Student: The target is mannose-6-phosphate isomerase, of the cupin superfamily, from Actinomycetes.

Target sequence: MAYYFPGADGVERSFSGVTIRNLIAGPERTVSVAAVNLDGVHPPSISKLSDRAYYIIHGEVEVTVGSETFVASSGDAVFVPKTTRHSLVGKAEYVVVNVPPFDPSAEEAAD

Starting minibinder: GREEEKKAAQEAFAILKAERDKAVAKYEKDMKAAKGKANKQSVYKDFNELSYKLTNEMAELKKKIRILSQ

Modelled complex:
Amino acid sequence: MAYYFPGADGVERSFSGVTIRNLIAGPERTVSVAAVNLDGVHPPSISKLSDRAYYIIHGEVEVTVGSETFVASSGDAVFVPKTTRHSLVGKAEYVVVNVPPFDPSAEEAAD
Amino acid sequence: GREEEKKAAQEAFAILKAERDKAVAKYEKDMKAAKGKANKQSVYKDFNELSYKLTNEMAELKKKIRILSQ
């Protein structure tokens, strides 16, 4: 089992204003980790599978979780329970951790 | 040998990159053509699943190439 994941091995995927680089991924693990650059809107979505934690490295992002909205900046964390509608708007670099690991088939777009 | 394995991994990476680039082009075309929220969400979901799969496979090959280059 590998323990070290150099950022340079990551491959980016993008949609809208979101660029994601998976660092720790796959169903064989208990957790996944991705690095994200946001410039604009991450559309509202729901994970049917994973609890999700955000840690803001740089910048500012307005995060809506359920009916609550927060402005998160460098050093802040935001928790999103599974099955909970959430969205992000801003210009920021952050890490997202999913427990269990991110599964794109469990992602749903939300209103 | 080591060099042959590296070359094979580089070739596999190039194939996946071409598939990823094609998926991006298809996504852009399909999003412009899609009518209504449900259709756009479907196009987005399919692209998200495919791009996630391809970029993770590419990342594994990138790691292999790095190790073989040491």

All structures and binding outcomes here are computed predictions, not measurements.

Is the mutant with tryptophan in place of the binder's Tyr44 and histidine in place of Arg66 worth pursuing?

Tutor: No, it is predicted to bind worse than the start. On the binder's second helix, Tyr44 rests against target Phe15 and Arg66 forms a salt bridge with target Asp9. The mutant has no reliable placement, so its contacts are unknown.

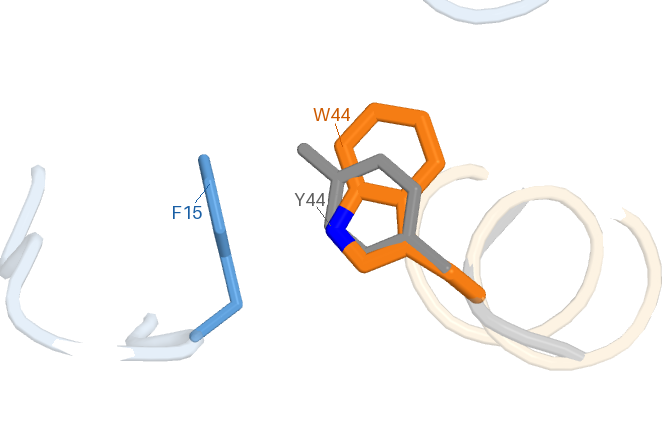
Tryptophan (orange) in place of Tyr44 (gray), overlaid on the earlier pose beside target Phe15 (blue). Here and below, any dashes link polar atoms that lie close in one sampled model; the discussion ignores those that don't recur across predictions.

Student: Could methionine in place of Tyr44 and aspartate in place of Tyr52 boost binding?

Tutor: No, predicted binding falls below the start's. Tyr52, midway along the second helix, lies against target Asn22, Phe102 and Pro104 and hydrogen-bonds to the Phe102 backbone. No dependable pose emerges; losing both aromatic rings may cost too much contact surface.

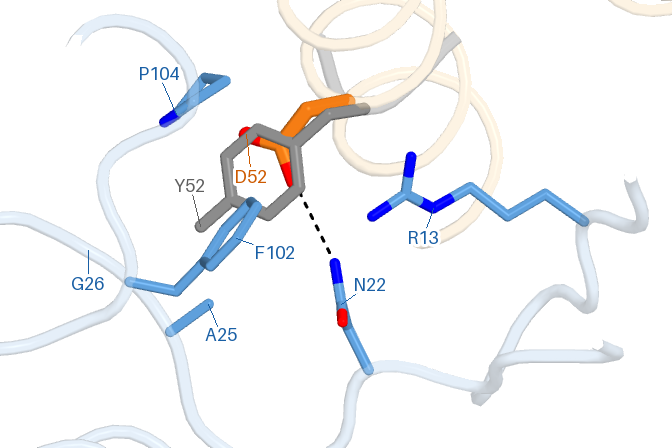
Aspartate in place of Tyr52, near target Asn22, Phe102 and Pro104.

Student: Would isoleucine in place of Glu49, with aspartate in place of Tyr52, outcompete the start?

Tutor: Plausibly not; their predictions look evenly matched. Ile49 meets target Pro104 and Ser105, as glutamate does. Asp52 still touches target Phe102 and Pro104 and hydrogen-bonds to Asn22. Binder Tyr44 gains contact with target Glu107, while binder Asn48 loses its bond to target Arg13. The start remains the best design so far.

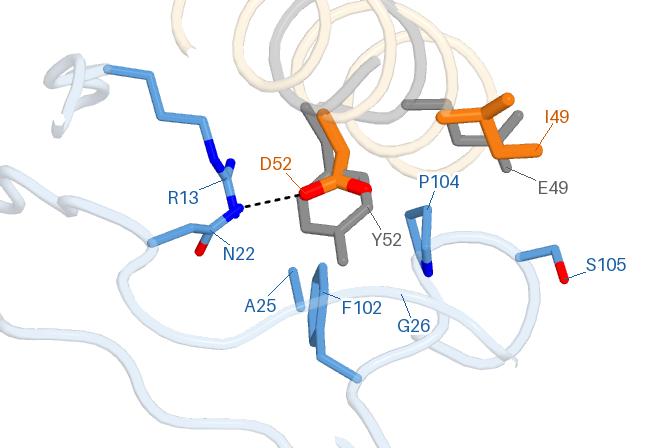
Aspartate in place of Tyr52 and isoleucine in place of Glu49, near target Asn22, Phe102, Pro104 and Ser105.

Student: With isoleucine in place of Phe47 and glycine in place of Thr55, does the binder attach better?

Tutor: No, it is expected to attach less well, and its position is uncertain. Phe47 only grazes target Ser14, but Thr55 sits against target Val11 and Arg13. Glycine removes that side chain and may loosen the helix, though either change could be responsible.

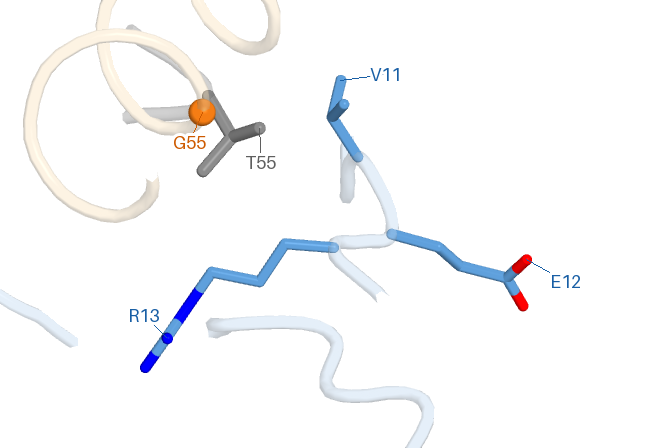
Glycine in place of Thr55, near target Val11, Glu12 and Arg13.

Student: How's binding affected by glutamate in place of Lys37 and arginine in place of Asn48?

Tutor: Negatively, in the prediction, with no trustworthy pose. Binder Lys37 pairs with target Asp111, and binder Asn48 hydrogen-bonds to target Arg13. Each change would bring like charges together, so repulsion is a plausible cause.

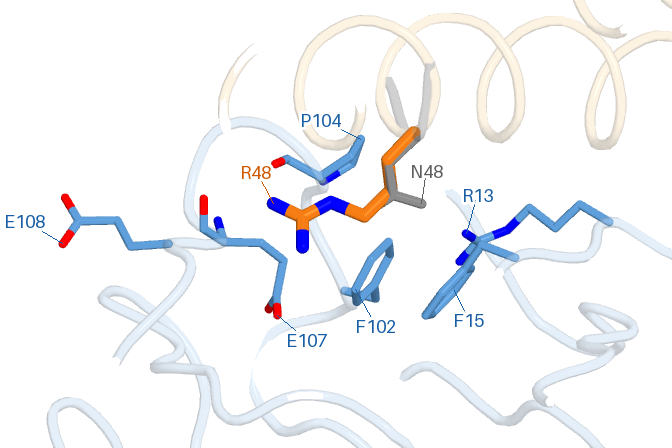
Arginine in place of Asn48, overlaid on the earlier pose near target Arg13 and Phe15.

Student: Is valine in place of Gln41, with asparagine in place of Arg66, worth pursuing?

Tutor: No, modelled binding is worse, and the mutant cannot be placed reliably. Gln41 leans on target Ala109. Short, neutral asparagine cannot reproduce Arg66's salt bridge to target Asp9, which may contribute.

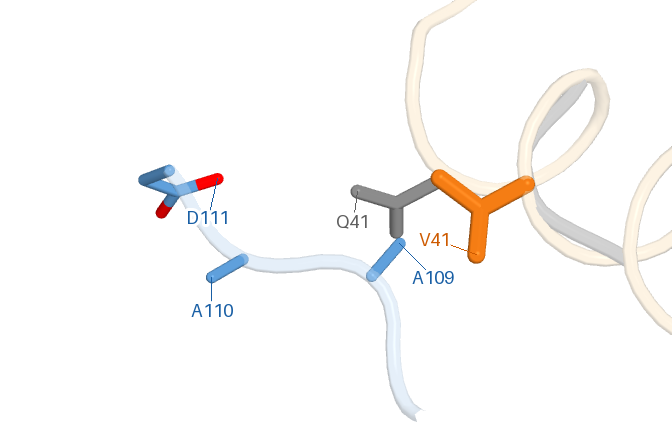
Valine in place of Gln41, overlaid on the earlier pose near target Ala109 and Asp111.

Student: Could tryptophan in place of Tyr44, alone, boost affinity?

Tutor: Yes, predicted affinity rises, making this the best design so far. Trp44 keeps target Phe15 and reaches Glu107 and Ala109, probably because its larger ring spans more surface. Binder Lys45 also gains a hydrogen bond to the backbone of target Ser105. This points to histidine at 66 as the first mutant's liability.

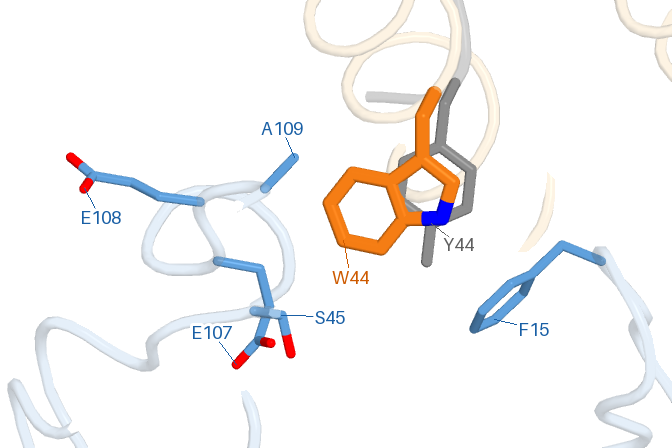
Tryptophan in place of Tyr44, near target Phe15, Glu107 and Ala109.

Student: Would adding phenylalanine in place of Tyr52 and serine in place of Ala59 outcompete that design?

Tutor: No, by the prediction it would plausibly lose. The binder sits differently: Tyr52 contacts target Arg13, Asn22, Phe102 and Pro104, whereas Phe52 meets Arg13, Ser14 and Phe15. Position 59 leaves target Val11 and merely brushes Pro43. Either change could drive the shift.

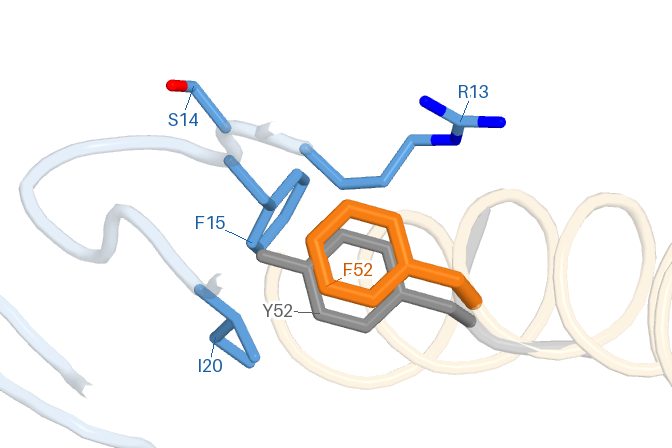
Phenylalanine in place of Tyr52 near target Arg13, Ser14 and Phe15, with the old binder overlaid on the new pose.

Student: Does the binder attach better with leucine in place of Val24 and phenylalanine in place of Trp44?

Tutor: No, it is modelled to attach about as before, so neither is kept. Val24, on the first helix, has no steady contact, and leucine only skims target Ser14. Phe44 retains target Phe15 and Ala109 but not Glu107, and binder Tyr52 loses target Asn22. A smaller aromatic ring seems adequate in this pairing.

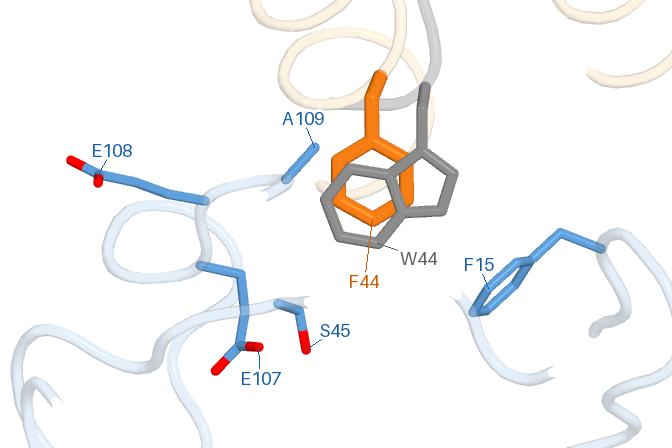
Phenylalanine in place of Trp44, near target Phe15, Glu107 and Ala109.

Student: How's binding affected by isoleucine in place of Lys45 and methionine in place of Thr55?

Tutor: Very negatively: the predicted loss is large, with no credible pose. Isoleucine cannot make Lys45's hydrogen bonds to the target backbone at Ser105 and Glu107. Methionine may also fit poorly where threonine meets target Val11 and Arg13.

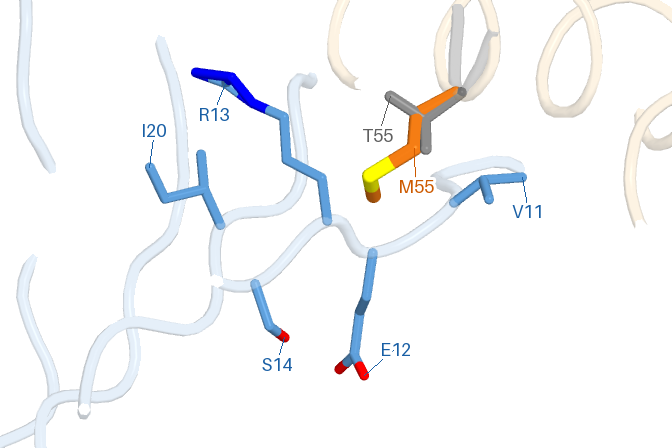
Methionine in place of Thr55, overlaid on the earlier pose near target Val11 and Arg13.

Student: Is phenylalanine in place of Tyr52, with glutamate in place of Lys63, worth pursuing?

Tutor: No, computed binding is worse. The pose changes again, with Phe52 against target Arg13, Ser14, Phe15 and Ile20. Lys63 touches target Asp9, whereas Glu63 hardly reaches target Pro44. Both shifted mutants carry Phe52, which casts suspicion on it without isolating it.

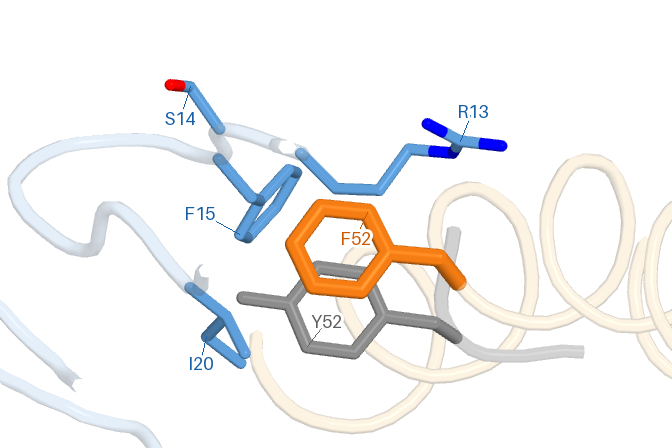
Phenylalanine in place of Tyr52 near target Arg13, Phe15 and Ile20, with the old binder overlaid on the new pose.

Student: Could phenylalanine in place of Lys62 strengthen binding?

Tutor: No, it is expected to weaken binding greatly. Lys62, late in the second helix, lies against target Asp9 and hydrogen-bonds to the backbone of Ala8. The mutant has no dependable pose. This spot probably needs a flexible, positive hydrogen-bond donor, which phenylalanine is not.

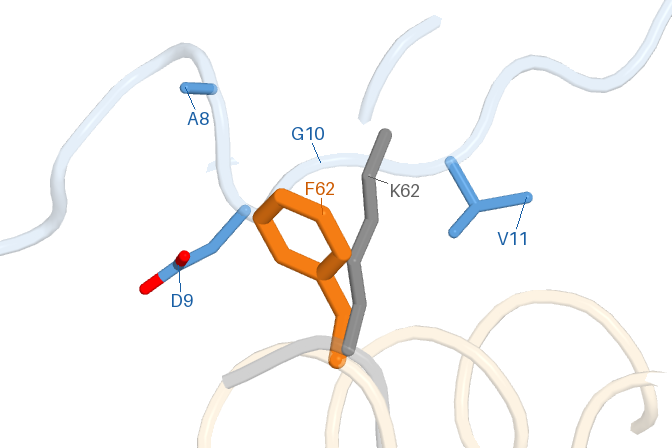
Phenylalanine in place of Lys62, overlaid on the earlier pose near target Ala8, Asp9 and Gly10.

Student: Would glutamine in place of Arg20 and isoleucine in place of Glu49 outcompete the best design so far?

Tutor: Yes, on the prediction they plausibly would, and both are carried forward. On the first helix, Gln20 gives up arginine's bond to the backbone of target Glu12. Binder Thr55 also loses target Arg13. Ile49 keeps target Pro104 and Ser105, and may suit proline's nonpolar ring, but the contacts don't explain the gain.

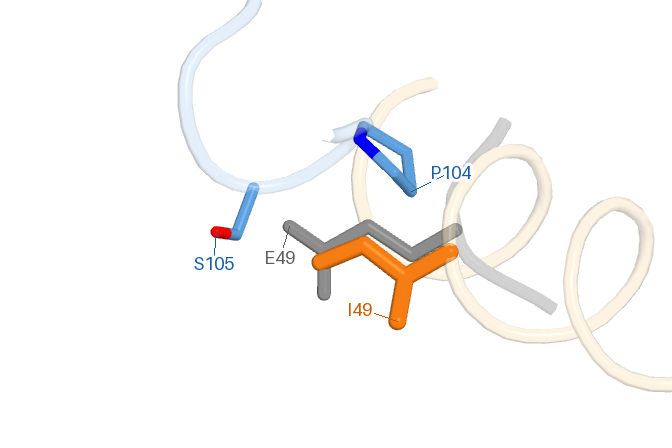
Isoleucine in place of Glu49, beside target Pro104 and Ser105.

Student: With lysine in place of Gln41 and arginine in place of Lys62, does the binder attach better?

Tutor: Yes, it is predicted to attach better, and both stay. Lys41 keeps target Ala109 and takes over the salt bridge to Asp111 from binder Lys37. Arg62 touches target Asp9 and bonds to the backbone of Gly10, where lysine bonds to both Ala8 and Gly10. Binder Trp44 picks up target Glu107. Positive side chains seem suited to both acidic spots, though their shares of the gain are unknown.

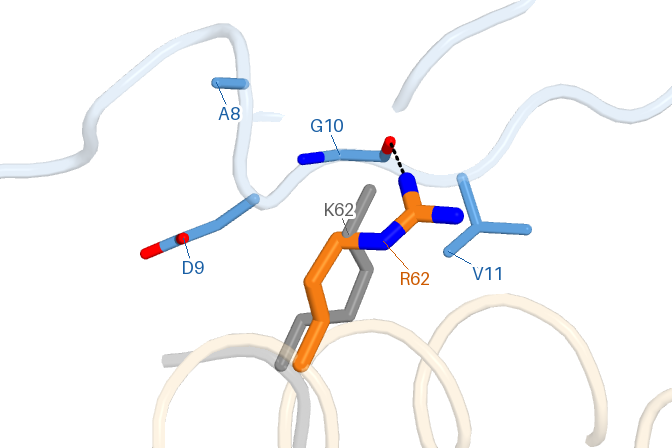
Arginine in place of Lys62, near target Ala8, Asp9 and Gly10.

Student: How's binding affected by tyrosine in place of Lys45 and valine in place of Phe47?

Tutor: Negatively, as modelled. Tyr45 trades lysine's backbone bond to target Ser105 and salt bridge with Glu108 for contact and a backbone bond with Glu107. Position 47 goes from grazing target Ser14 to meeting Phe15, but binder Trp44 loses that ring and binder Asn48 loses its bond to target Arg13. The losses apparently outweigh the gains.

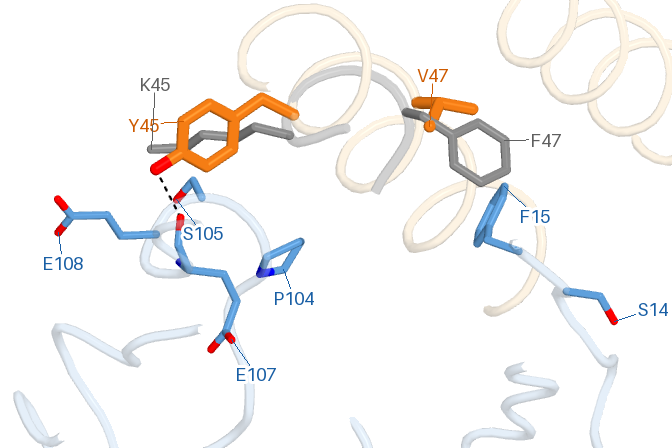
Tyrosine in place of Lys45 and valine in place of Phe47, near target Phe15, Ser105, Glu107 and Glu108.

Student: Is valine in place of Lys45, with aspartate in place of Thr55, worth pursuing?

Tutor: No, predicted binding is worse. Asp55 leaves target Val11 but gains a salt bridge with Arg13 and a hydrogen bond to Asn22, and the binder's first helix adds contacts. However, Val45 loses lysine's bonds and scarcely touches target Glu107. Binder Trp44 loses target Phe15, and binder Asn48 and Tyr52 lose target Arg13. A new salt bridge need not improve the whole interface.

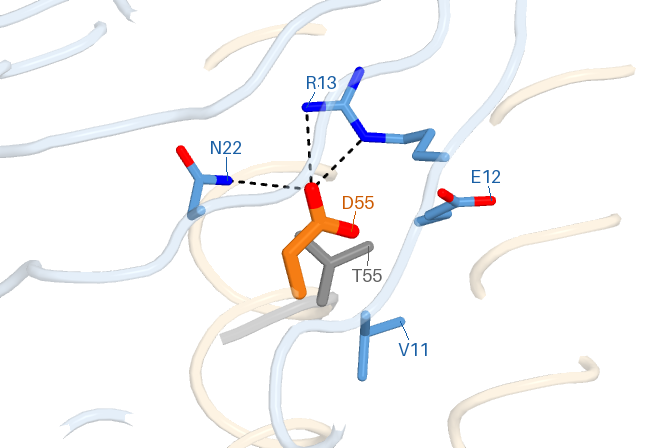
Aspartate in place of Thr55, near target Val11, Arg13 and Asn22.

Student: Could tyrosine in place of Gln20 and lysine in place of Val24 boost binding?

Tutor: Yes, binding is expected to improve, and both are kept. Gln20 only brushes target Glu12 and Arg13, and Val24 makes no lasting contact. Tyr20 lies against target Arg13 and hydrogen-bonds to the backbone of Ser14, while Lys24 also bonds to that serine. Binder Lys45 adds contact with target Glu108. Together the changes appear to anchor the first helix to a target strand.

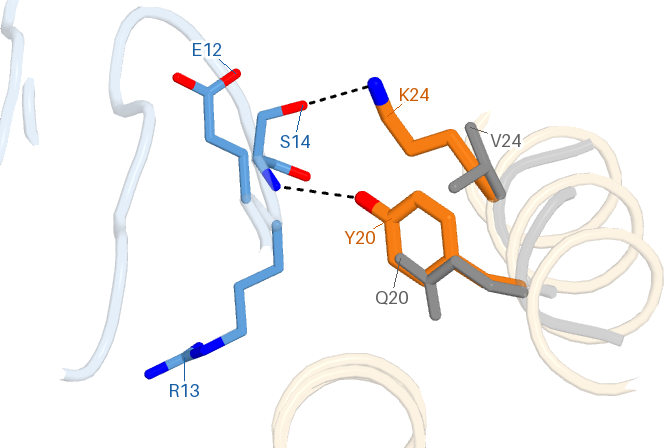
Tyrosine in place of Gln20 and lysine in place of Val24, near target Glu12, Arg13 and Ser14.

Student: Which design ranks best overall?

Tutor: The one carrying Tyr20, Lys24, Lys41, Trp44, Ile49 and Arg62. It is predicted to bind far better than the start, with a confidently modelled interface.

Its sequence: GREEEKKAAQEAFAILKAEYDKAKAKYEKDMKAAKGKANKKSVWKDFNILSYKLTNEMAELRKKIRILSQ

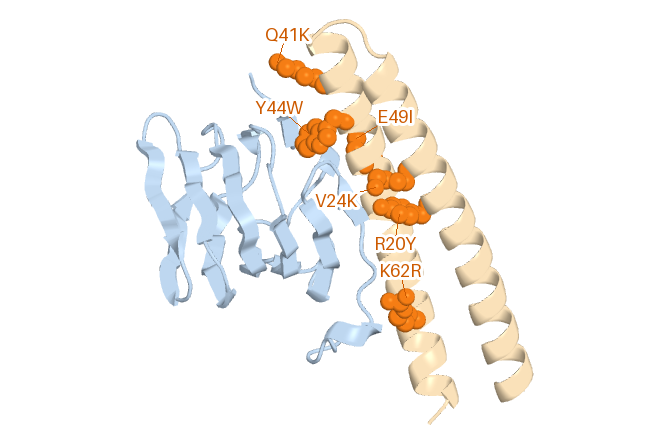
The final complex, with the target pale blue, the binder pale orange and side chains that differ from the start as orange spheres.

Student: What does this target want from a binder?

Tutor: The predictions favor positive side chains at both ends of the second helix's binding face: Lys41 and Lys45 facing target Asp111 and Glu108, and Arg62 and Arg66 facing target Asp9. Along that face they favor an aromatic ring at 44 on target Phe15, with tryptophan ahead of tyrosine, plus Ile49 and Tyr52 around target Pro104 and Thr55 on target Val11. Binder Asn48 and Asn56 supply hydrogen bonds to target Arg13 and Asn22. On the first helix, they favor Tyr20 and Lys24 together, both long enough to hydrogen-bond to target Ser14.

They disfavor phenylalanine at 62 and losing arginine at 66. Replacing Lys45 or Thr55, putting phenylalanine at 52 and bringing like charges together also look unfavorable, though that evidence comes only from paired changes.